The target was the reductase component of bacterial p-hydroxyphenylacetate 3-hydroxylase: MSLDQREFRNALGRFATGVCVITANPEGEAPIGMTVNSFGAVSLDPPLVLWSIQKDSECFPLFEKATQYGVNILSEDQQALSNQYAKKGQHDLVEGTFRQGSSGVAVLKDVMTSFECDIESRIDGGDHVILLGRVLEMTTHPAERNPLVFYAGKYRELK

The starting design was a 65-residue minibinder: SKYSPESEEYLAAVMEIYGFTREEAEEFLAEAAKKFGLDSVEEMLEDLVEETDPESLEFYLAIYQ

The predicted pose of the binder on its target:
């Protein structure tokens, strides 16, 4: 590798992000959630977003069985929810905490914003696959809340 | 002790967060070290002490594994 991996990770961490849980309904499986910060806006017309999943993630084969995903943007008071879906072996959605969205994909209750997406394409990204999503529906929580932020390896508070 | 005071404090926090024995926490961190390109639990703990905090650990590991 031509770049020092530690230096690269640290440099990437200087880009502050929100935090979201990606939800899905893999065919033949229980609905799942996976916490990421790789979410990005792509296009307004057509309405496109993306995120990426590591190829050796335990969720990777499950996302191969999915045709849709939900994006669930977390608020500052949902750090525990973020950690829950980041933890290995704890990706099944908890009954009572999610609903079936109008497009059929699971979305979490009580998050800042949810997007329901069809998977438009899957793009090789080295040790990740990029999942480009076409947004079919969006729901924004009526209460104003500060986002959960991740910066330089730590959860941060928006000031 | 086996590690610096700061690393020992972090290791204790890992044990508490995950409900691990010390041996289990060290095994967990050894696996994380491999994914981070590090050679030892000591190096992993030094990285964690510098780069993150215990409350952020689970997500920090998830995005860099």
């Amino acid at each position: 590798m031509s770049l020092d991996q530690r230096e690269f990770r640290n440099a990437l961490g200087r880009f502050a992000t929100g935090v979201c849980v990606i939800t899905a309904n893999p065919e033949g499986e229980a609905p799942i959630g996976m916490t990421v910060n790789s979410f990005g806006a792509v296009s307004l017309d057509p309405p496109l977003v993306l995120w990426s999943i590591q190829k050796d993630s335990e969720c990777f084969p499950l996302f191969e069985k999915a045709t849709q995903y939900g994006v669930n943007i977390l608020s500052e008071d949902q750090q525990a929810l973020s950690n829950q879906y980041a933890k290995k072996g704890q990706h099944d959605l908890v009954e009572g905490t999610f609903r079936q969205g109008s497009s059929g994909v699971a979305v979490l209750k009580d998050v800042m914003t949810s997007f329901e997406c069809d998977i438009e394409s899957r793009i090789d990204g080295g040790d990740h696959v990029i999942l480009l999503g076409r947004v079919l529906e969006m729901t924004t929580h009526p209460a104003e809340r500060n986002p959960l932020v991740f910066y330089a390896g730590k959860y941060r508070e928006l000031k | 002790s086996k590690y610096s005071p700061e690393s020992e404090e972090y290791l204790a926090a890992v044990m508490e967060i995950y409900g691990f024995t010390r041996e289990e926490a060290e095994e967990f961190l050894a696996e994380a070290a491999k994914k981070f390109g590090l050679d030892s639990v000591e190096e992993m703990l030094e990285d964690l002490v510098e780069e993150t905090d215990p409350e952020s650990l689970e997500f920090y590991l998830a995005i860099y594994q």

The site centered on a largely nonpolar patch around target Val19, Thr35, Ala86, Phe150 and Tyr155. It was bordered by the target's Arg6 and Arg9, Gln54, Asn83 and Lys87, and the loop through Gly153 and Lys154. The binder laid its fourth helix and the preceding loop across this surface, while its other helices reached the basic residues at the rim. All structures and outcomes here were computed rather than measured, so any effect on binding is at best a plausible estimate.

The first design, Phe36→Val in the binder's second helix, ranked about the same as the start and was not kept. The phenylalanine had rested against target Arg9 and hydrogen-bonded to it through its backbone, whereas valine only grazed Arg6 and Arg9. The salt bridge from binder Glu58 to target Lys87 also disappeared, apparently at little cost.

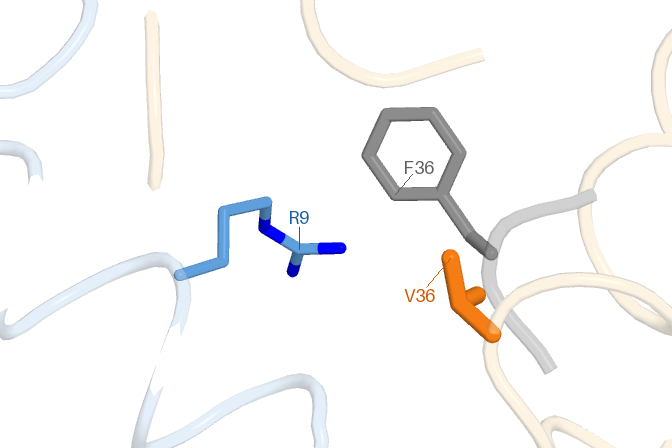
Phe36→Val beside target Arg9, with the old side chain in gray, the new one in orange and the target in blue. Here and below, any dashes link polar atoms that lie close in one sampled model; a bond that most other predictions lack is treated as absent in the text.

Thr52→Tyr, in the loop before the fourth helix, ranked far worse. The threonine had hydrogen-bonded to the backbone of target Gly153, and with tyrosine the binder could not be placed reliably. A bulky ring probably cannot stand in for a short hydroxyl side chain so close to the target's main chain.

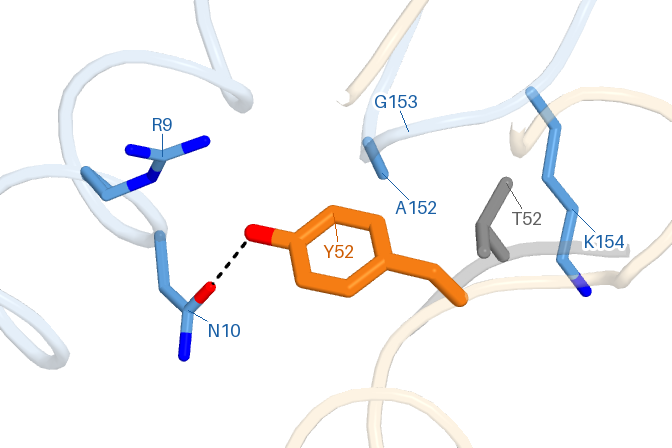
Thr52→Tyr with target Arg9, Asn10, Ala152, Gly153 and Lys154.

Ser56→Asp gave a poorer predicted binder. Early in the fourth helix, the serine had lain against target Lys154 and Tyr155 and hydrogen-bonded to the latter's backbone. The new design had no dependable placement, but aspartate's inability to donate a hydrogen bond is a plausible cause.

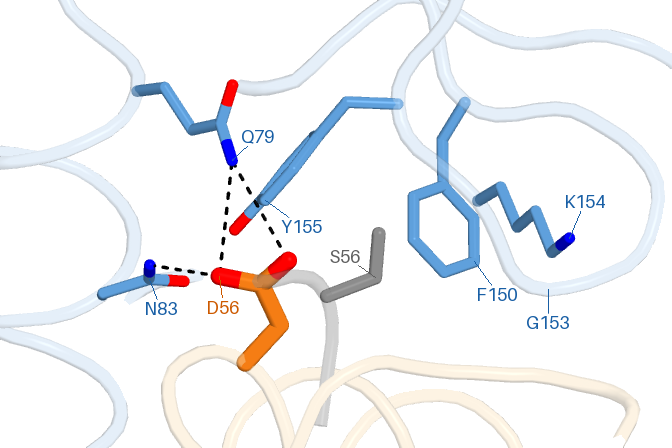
Ser56→Asp with nearby target residues, including Lys154 and Tyr155.

Phe59→Gly was computed to be highly unfavorable. The ring had reached from the fourth helix into the middle of the site, among target Val19, Thr35, Val36, Asn37, Ala86, Phe150 and Tyr155. No convincing complex emerged with glycine, which presumably left that pocket empty and may also have loosened the helix.

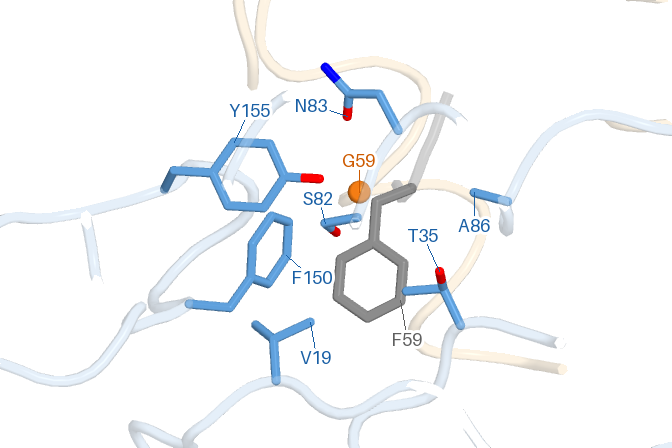
Phe59→Gly among target residues including Val19, Thr35, Ala86, Phe150 and Tyr155.

At the next position, Tyr60→Glu ranked far worse. The tyrosine had covered target Phe150 and Gly153, and with glutamate the binder's position became uncertain. That surface likely suits a broad ring better than a carboxylate, which is costly to take out of water.

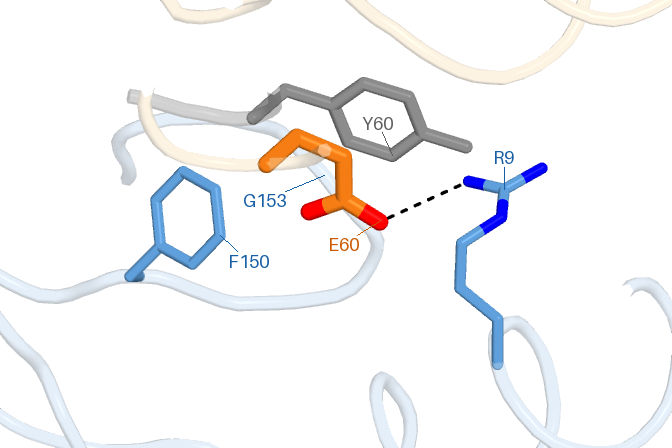
Tyr60→Glu with target Arg9, Phe150 and Gly153.

Gln65→Met, at the binder's C-terminus, ranked better and became the best design so far. Residue 65 gave up its backbone hydrogen bond to target Gln54 and only brushed Gln54 and Asp56, while the backbones of binder Ala62 and Ile63 now bonded to Gln54. This rearrangement may have outweighed the losses: binder Tyr18's contact and Glu58's salt bridge with target Lys87, and binder Phe36's hydrogen bond to target Arg9.

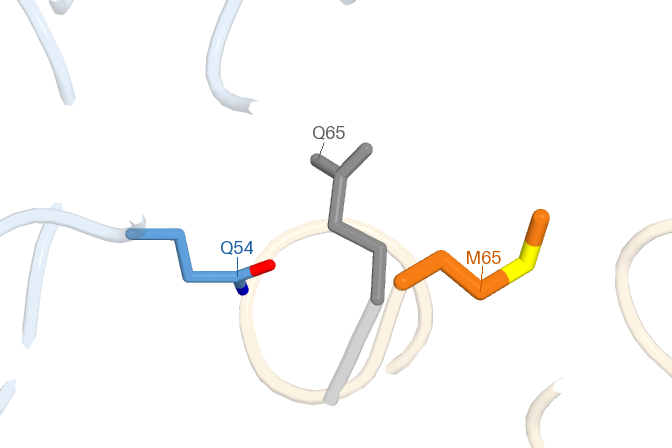
Gln65→Met beside target Gln54.

On that background, Glu58→Gln in the fourth helix left the ranking essentially unchanged and was set aside. Glutamine kept the contact with target Asn83, added a hydrogen bond to its backbone and reached target Lys87, without evident benefit.

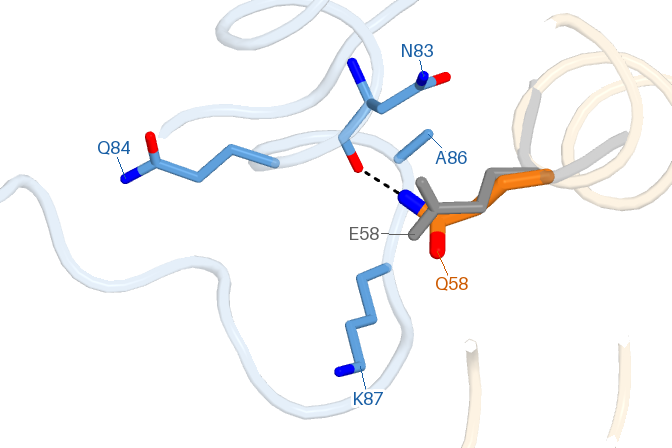
Glu58→Gln with target Asn83, Gln84, Ala86 and Lys87.

Glu51→Asn, at the end of the third helix, was computed to be favorable and was carried forward. The glutamate had formed a salt bridge with target Arg6 and a hydrogen bond to Asn10, while asparagine merely skirted Asn10 and the target's Ala152–Lys154 loop. Binder Tyr18 regained target Lys87, and binder Phe36 recovered its bond to target Arg9, so the shorter, neutral residue perhaps let the binder settle better elsewhere.

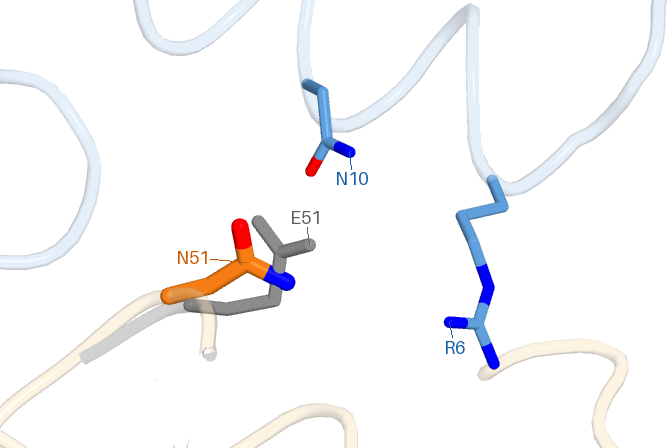
Glu51→Asn with target Arg6 and Asn10.

Ala62→Asn ranked worse than the best design so far. Alanine had sat against target Ala86 from the fourth helix, and asparagine kept that contact while adding a hydrogen bond to the Ala86 backbone. The contacts do not explain the decline, though burying a larger, polar group may have cost more than the bond returned.

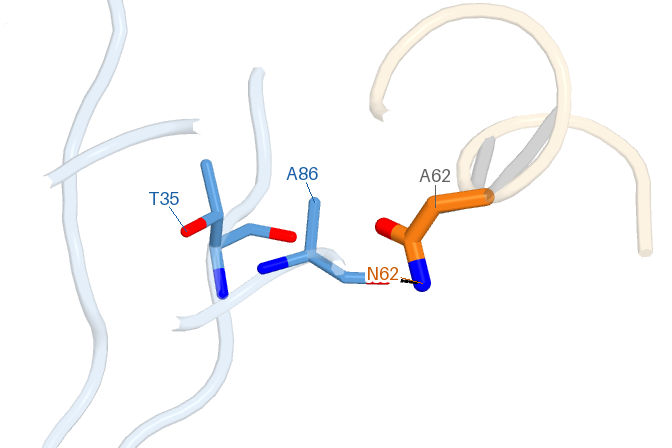
Ala62→Asn with target Thr35 and Ala86.

The design with Tyr64→Asp was a poorer predicted binder. At the end of the fourth helix, tyrosine had leaned on target Arg9, but aspartate instead touched and hydrogen-bonded to target Gln54. Binder Leu38, Tyr60 and Met65 gained contacts with target Arg6, Phe150 and His128, respectively, which apparently did not make up for losing the ring beside the arginine.

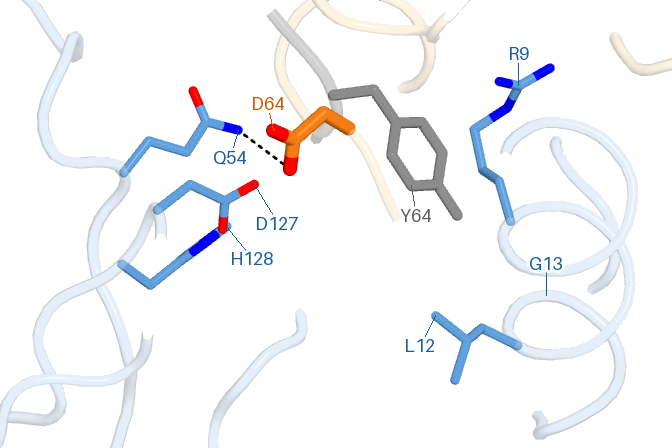
Tyr64→Asp with target residues including Arg9, Gln54 and His128.

Asp47→Glu, in the third helix, made no appreciable difference and was not retained. Either acid formed a salt bridge with target Arg9. The longer one also touched target Arg6, and binder Glu58 met target Lys87, but the charge pairing was unchanged.

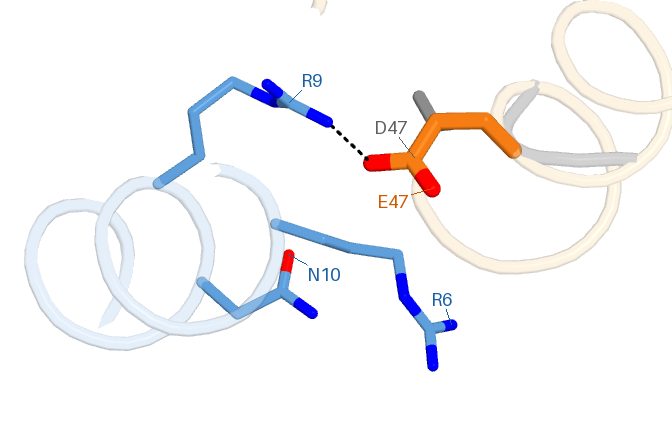
Asp47→Glu with target Arg6, Arg9 and Asn10.

Ala30→Glu ranked level with the best design so far, and alanine stayed. Neither residue at this second-helix position made steady contact with the target, which probably explains the indifference.

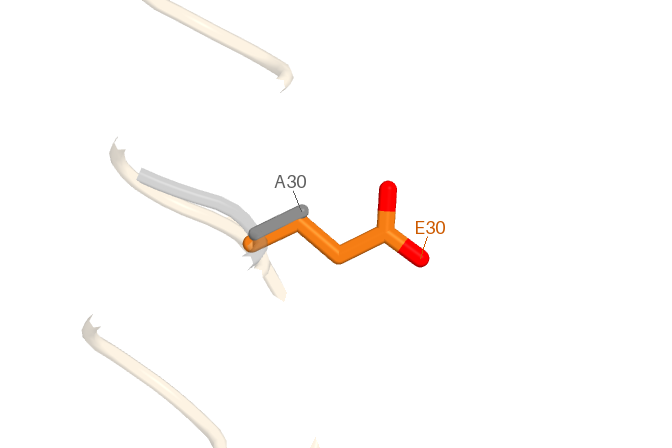
Ala30→Glu, with no target residue near enough to be shown.

Ile63→Ser was computed to be unfavorable. From the fourth helix, isoleucine had fitted against target Asn37 and Phe150, with its backbone bonded to target Gln54. Serine made only glancing contact with Asn37 and Gln54. Since the backbone of binder Met65 took over the bond to Gln54, the missing nonpolar bulk was the likelier problem.

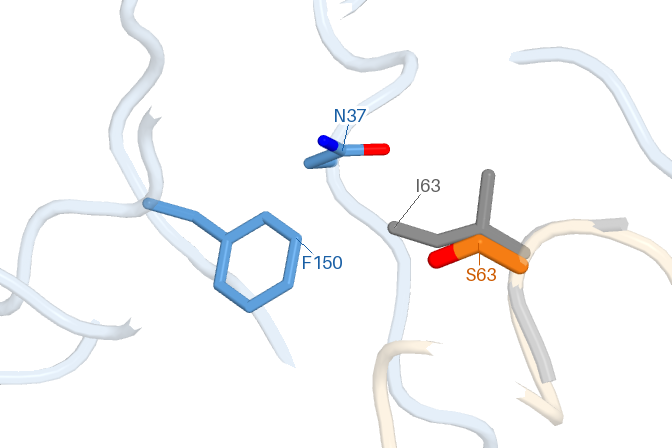
Ile63→Ser with target Asn37 and Phe150.

With Glu50→Leu in the third helix, the ranking hardly moved, and the substitution was dropped. The glutamate's salt bridge to target Arg6 was lost and leucine found no lasting partner, suggesting that this ion pair contributed little.

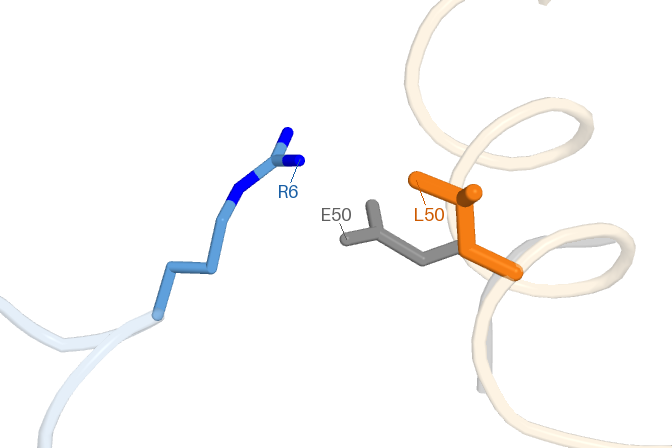
Glu50→Leu beside target Arg6.

Phe59→Ser ranked worse. Serine hydrogen-bonded to target Ser82 and Tyr155 and still touched Phe150 and Tyr155, but it no longer reached Val19, Thr35, Val36, Asn37 or Ala86. Binder Ile63 also lost its bond to target Gln54. Together with the glycine result, this suggested that the pocket needed filling and that polar bonds were no replacement.

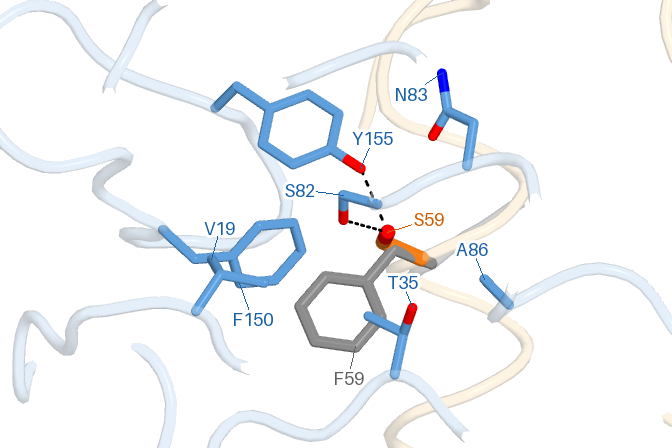
Phe59→Ser among target residues including Val19, Ser82, Phe150 and Tyr155.

Glu58→Ala gave a better predicted binder and joined Met65 and Asn51 in the best design so far. Glutamate had rested on target Asn83, whereas alanine only skimmed Asn83, Ala86 and Lys87. Binder Ile17 now met target Lys87, and binder Tyr64 hydrogen-bonded to the backbone of target Arg9. Glutamine had earlier removed the charge without benefit, so alanine's small size or its preference for helices seemed the more likely reason.

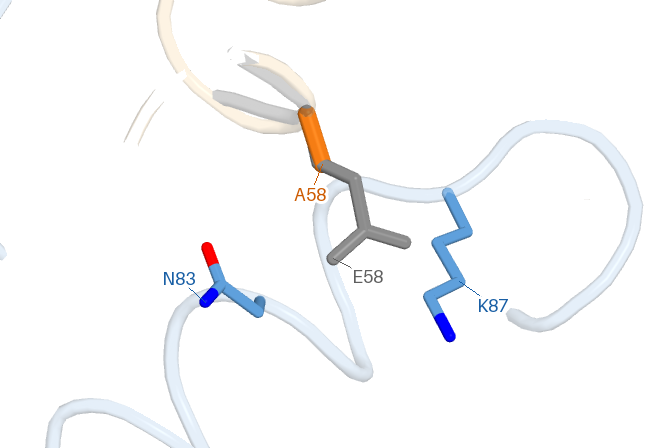
Glu58→Ala with target Asn83 and Lys87.

Ile63→Leu ranked about the same as that design and was not adopted. Leucine kept the contact with target Phe150 but lost Asn37 and the backbone bond to Gln54, and binder Tyr64 lost its bond to target Arg9. Set beside serine, this pointed to nonpolar contact with Phe150 as the position's main job.

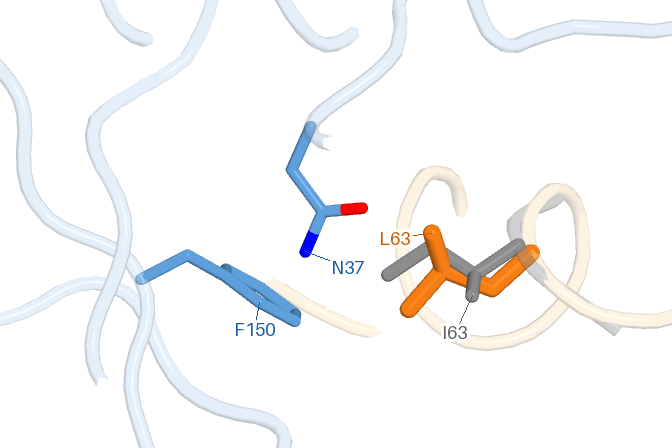
Ile63→Leu with target Asn37 and Phe150.

Tyr60→Asn was computed to be unfavorable. Like tyrosine, asparagine touched target Gly153, and it added a hydrogen bond to that backbone. Elsewhere, binder Tyr18 gained target Lys88 and binder Phe36 gained target Gln5 and Arg6. However, the backbone bonds from binder Ile17 and Phe36 to target Lys87 and Arg9 broke, as did binder Lys35's salt bridge to target Asp56. Given the glutamate result too, the ring may have helped hold the binder's orientation.

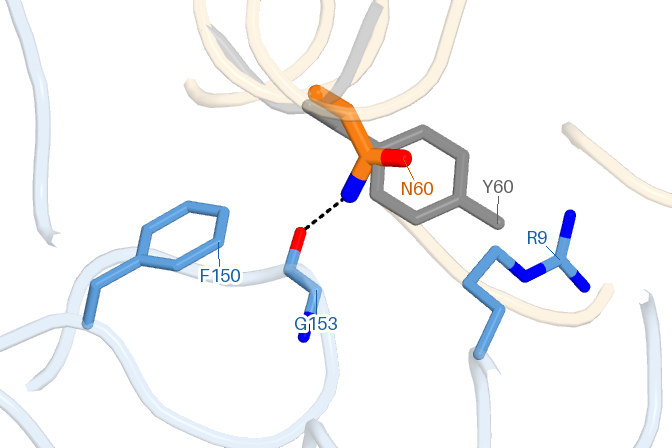
Tyr60→Asn with target Arg9, Phe150 and Gly153.

Lys35→Ala, in the second helix, ranked neither better nor worse and was not kept. The salt bridge to target Asp56 gave way to a faint contact with target Gln5, while the backbone of binder Tyr64 gained a bond to target Gln54. This ion pair also appeared dispensable.

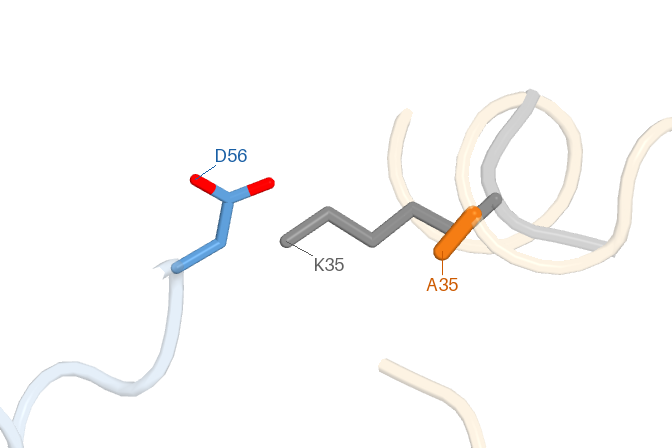
Lys35→Ala beside target Asp56.

The best design overall, Glu51→Asn/Glu58→Ala/Gln65→Met, ranked far better than the start and had a confidently predicted interface: SKYSPESEEYLAAVMEIYGFTREEAEEFLAEAAKKFGLDSVEEMLEDLVENTDPESLAFYLAIYM

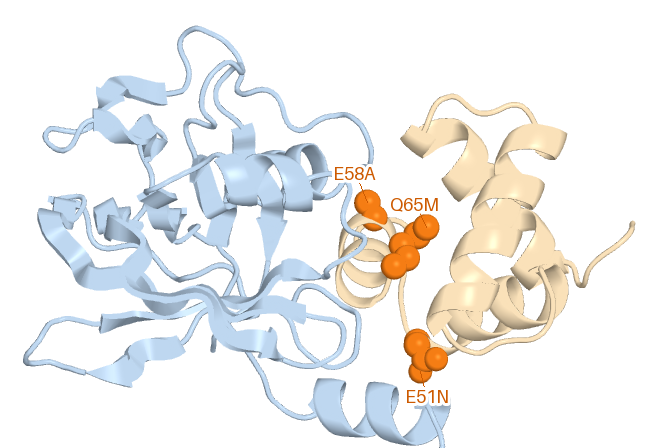
The final complex, with the target in pale blue, the binder in pale orange and the side chains that differ from the start as orange spheres.

For this target, the predictions favored an interface carried by the binder's fourth helix and the loop before it. They called for a large nonpolar side chain, Phe59, in the central pocket, tyrosines at 60 and 64 against target Gly153 and Arg9, and isoleucine or leucine at 63 against target Phe150. The small hydroxyl residues Thr52 and Ser56 suited the backbone of the target's Gly153–Tyr155 loop, although each was compared with only one alternative. Alanine was preferred at binder positions 58 and 62, asparagine at 51 and methionine at 65.

The predictions disfavored small or polar replacements at binder positions 59, 60 and 63, bulk at 52, asparagine at 62, and aspartate at 56 or 64. Extra hydrogen bonds did not rescue lost packing, and the rim salt bridges from binder positions 35, 50 and 51 could each be given up. All the retained substitutions touched the target only lightly and came with new contacts elsewhere, so an edit at the edge of this site is best judged by its modelled effect on the whole interface.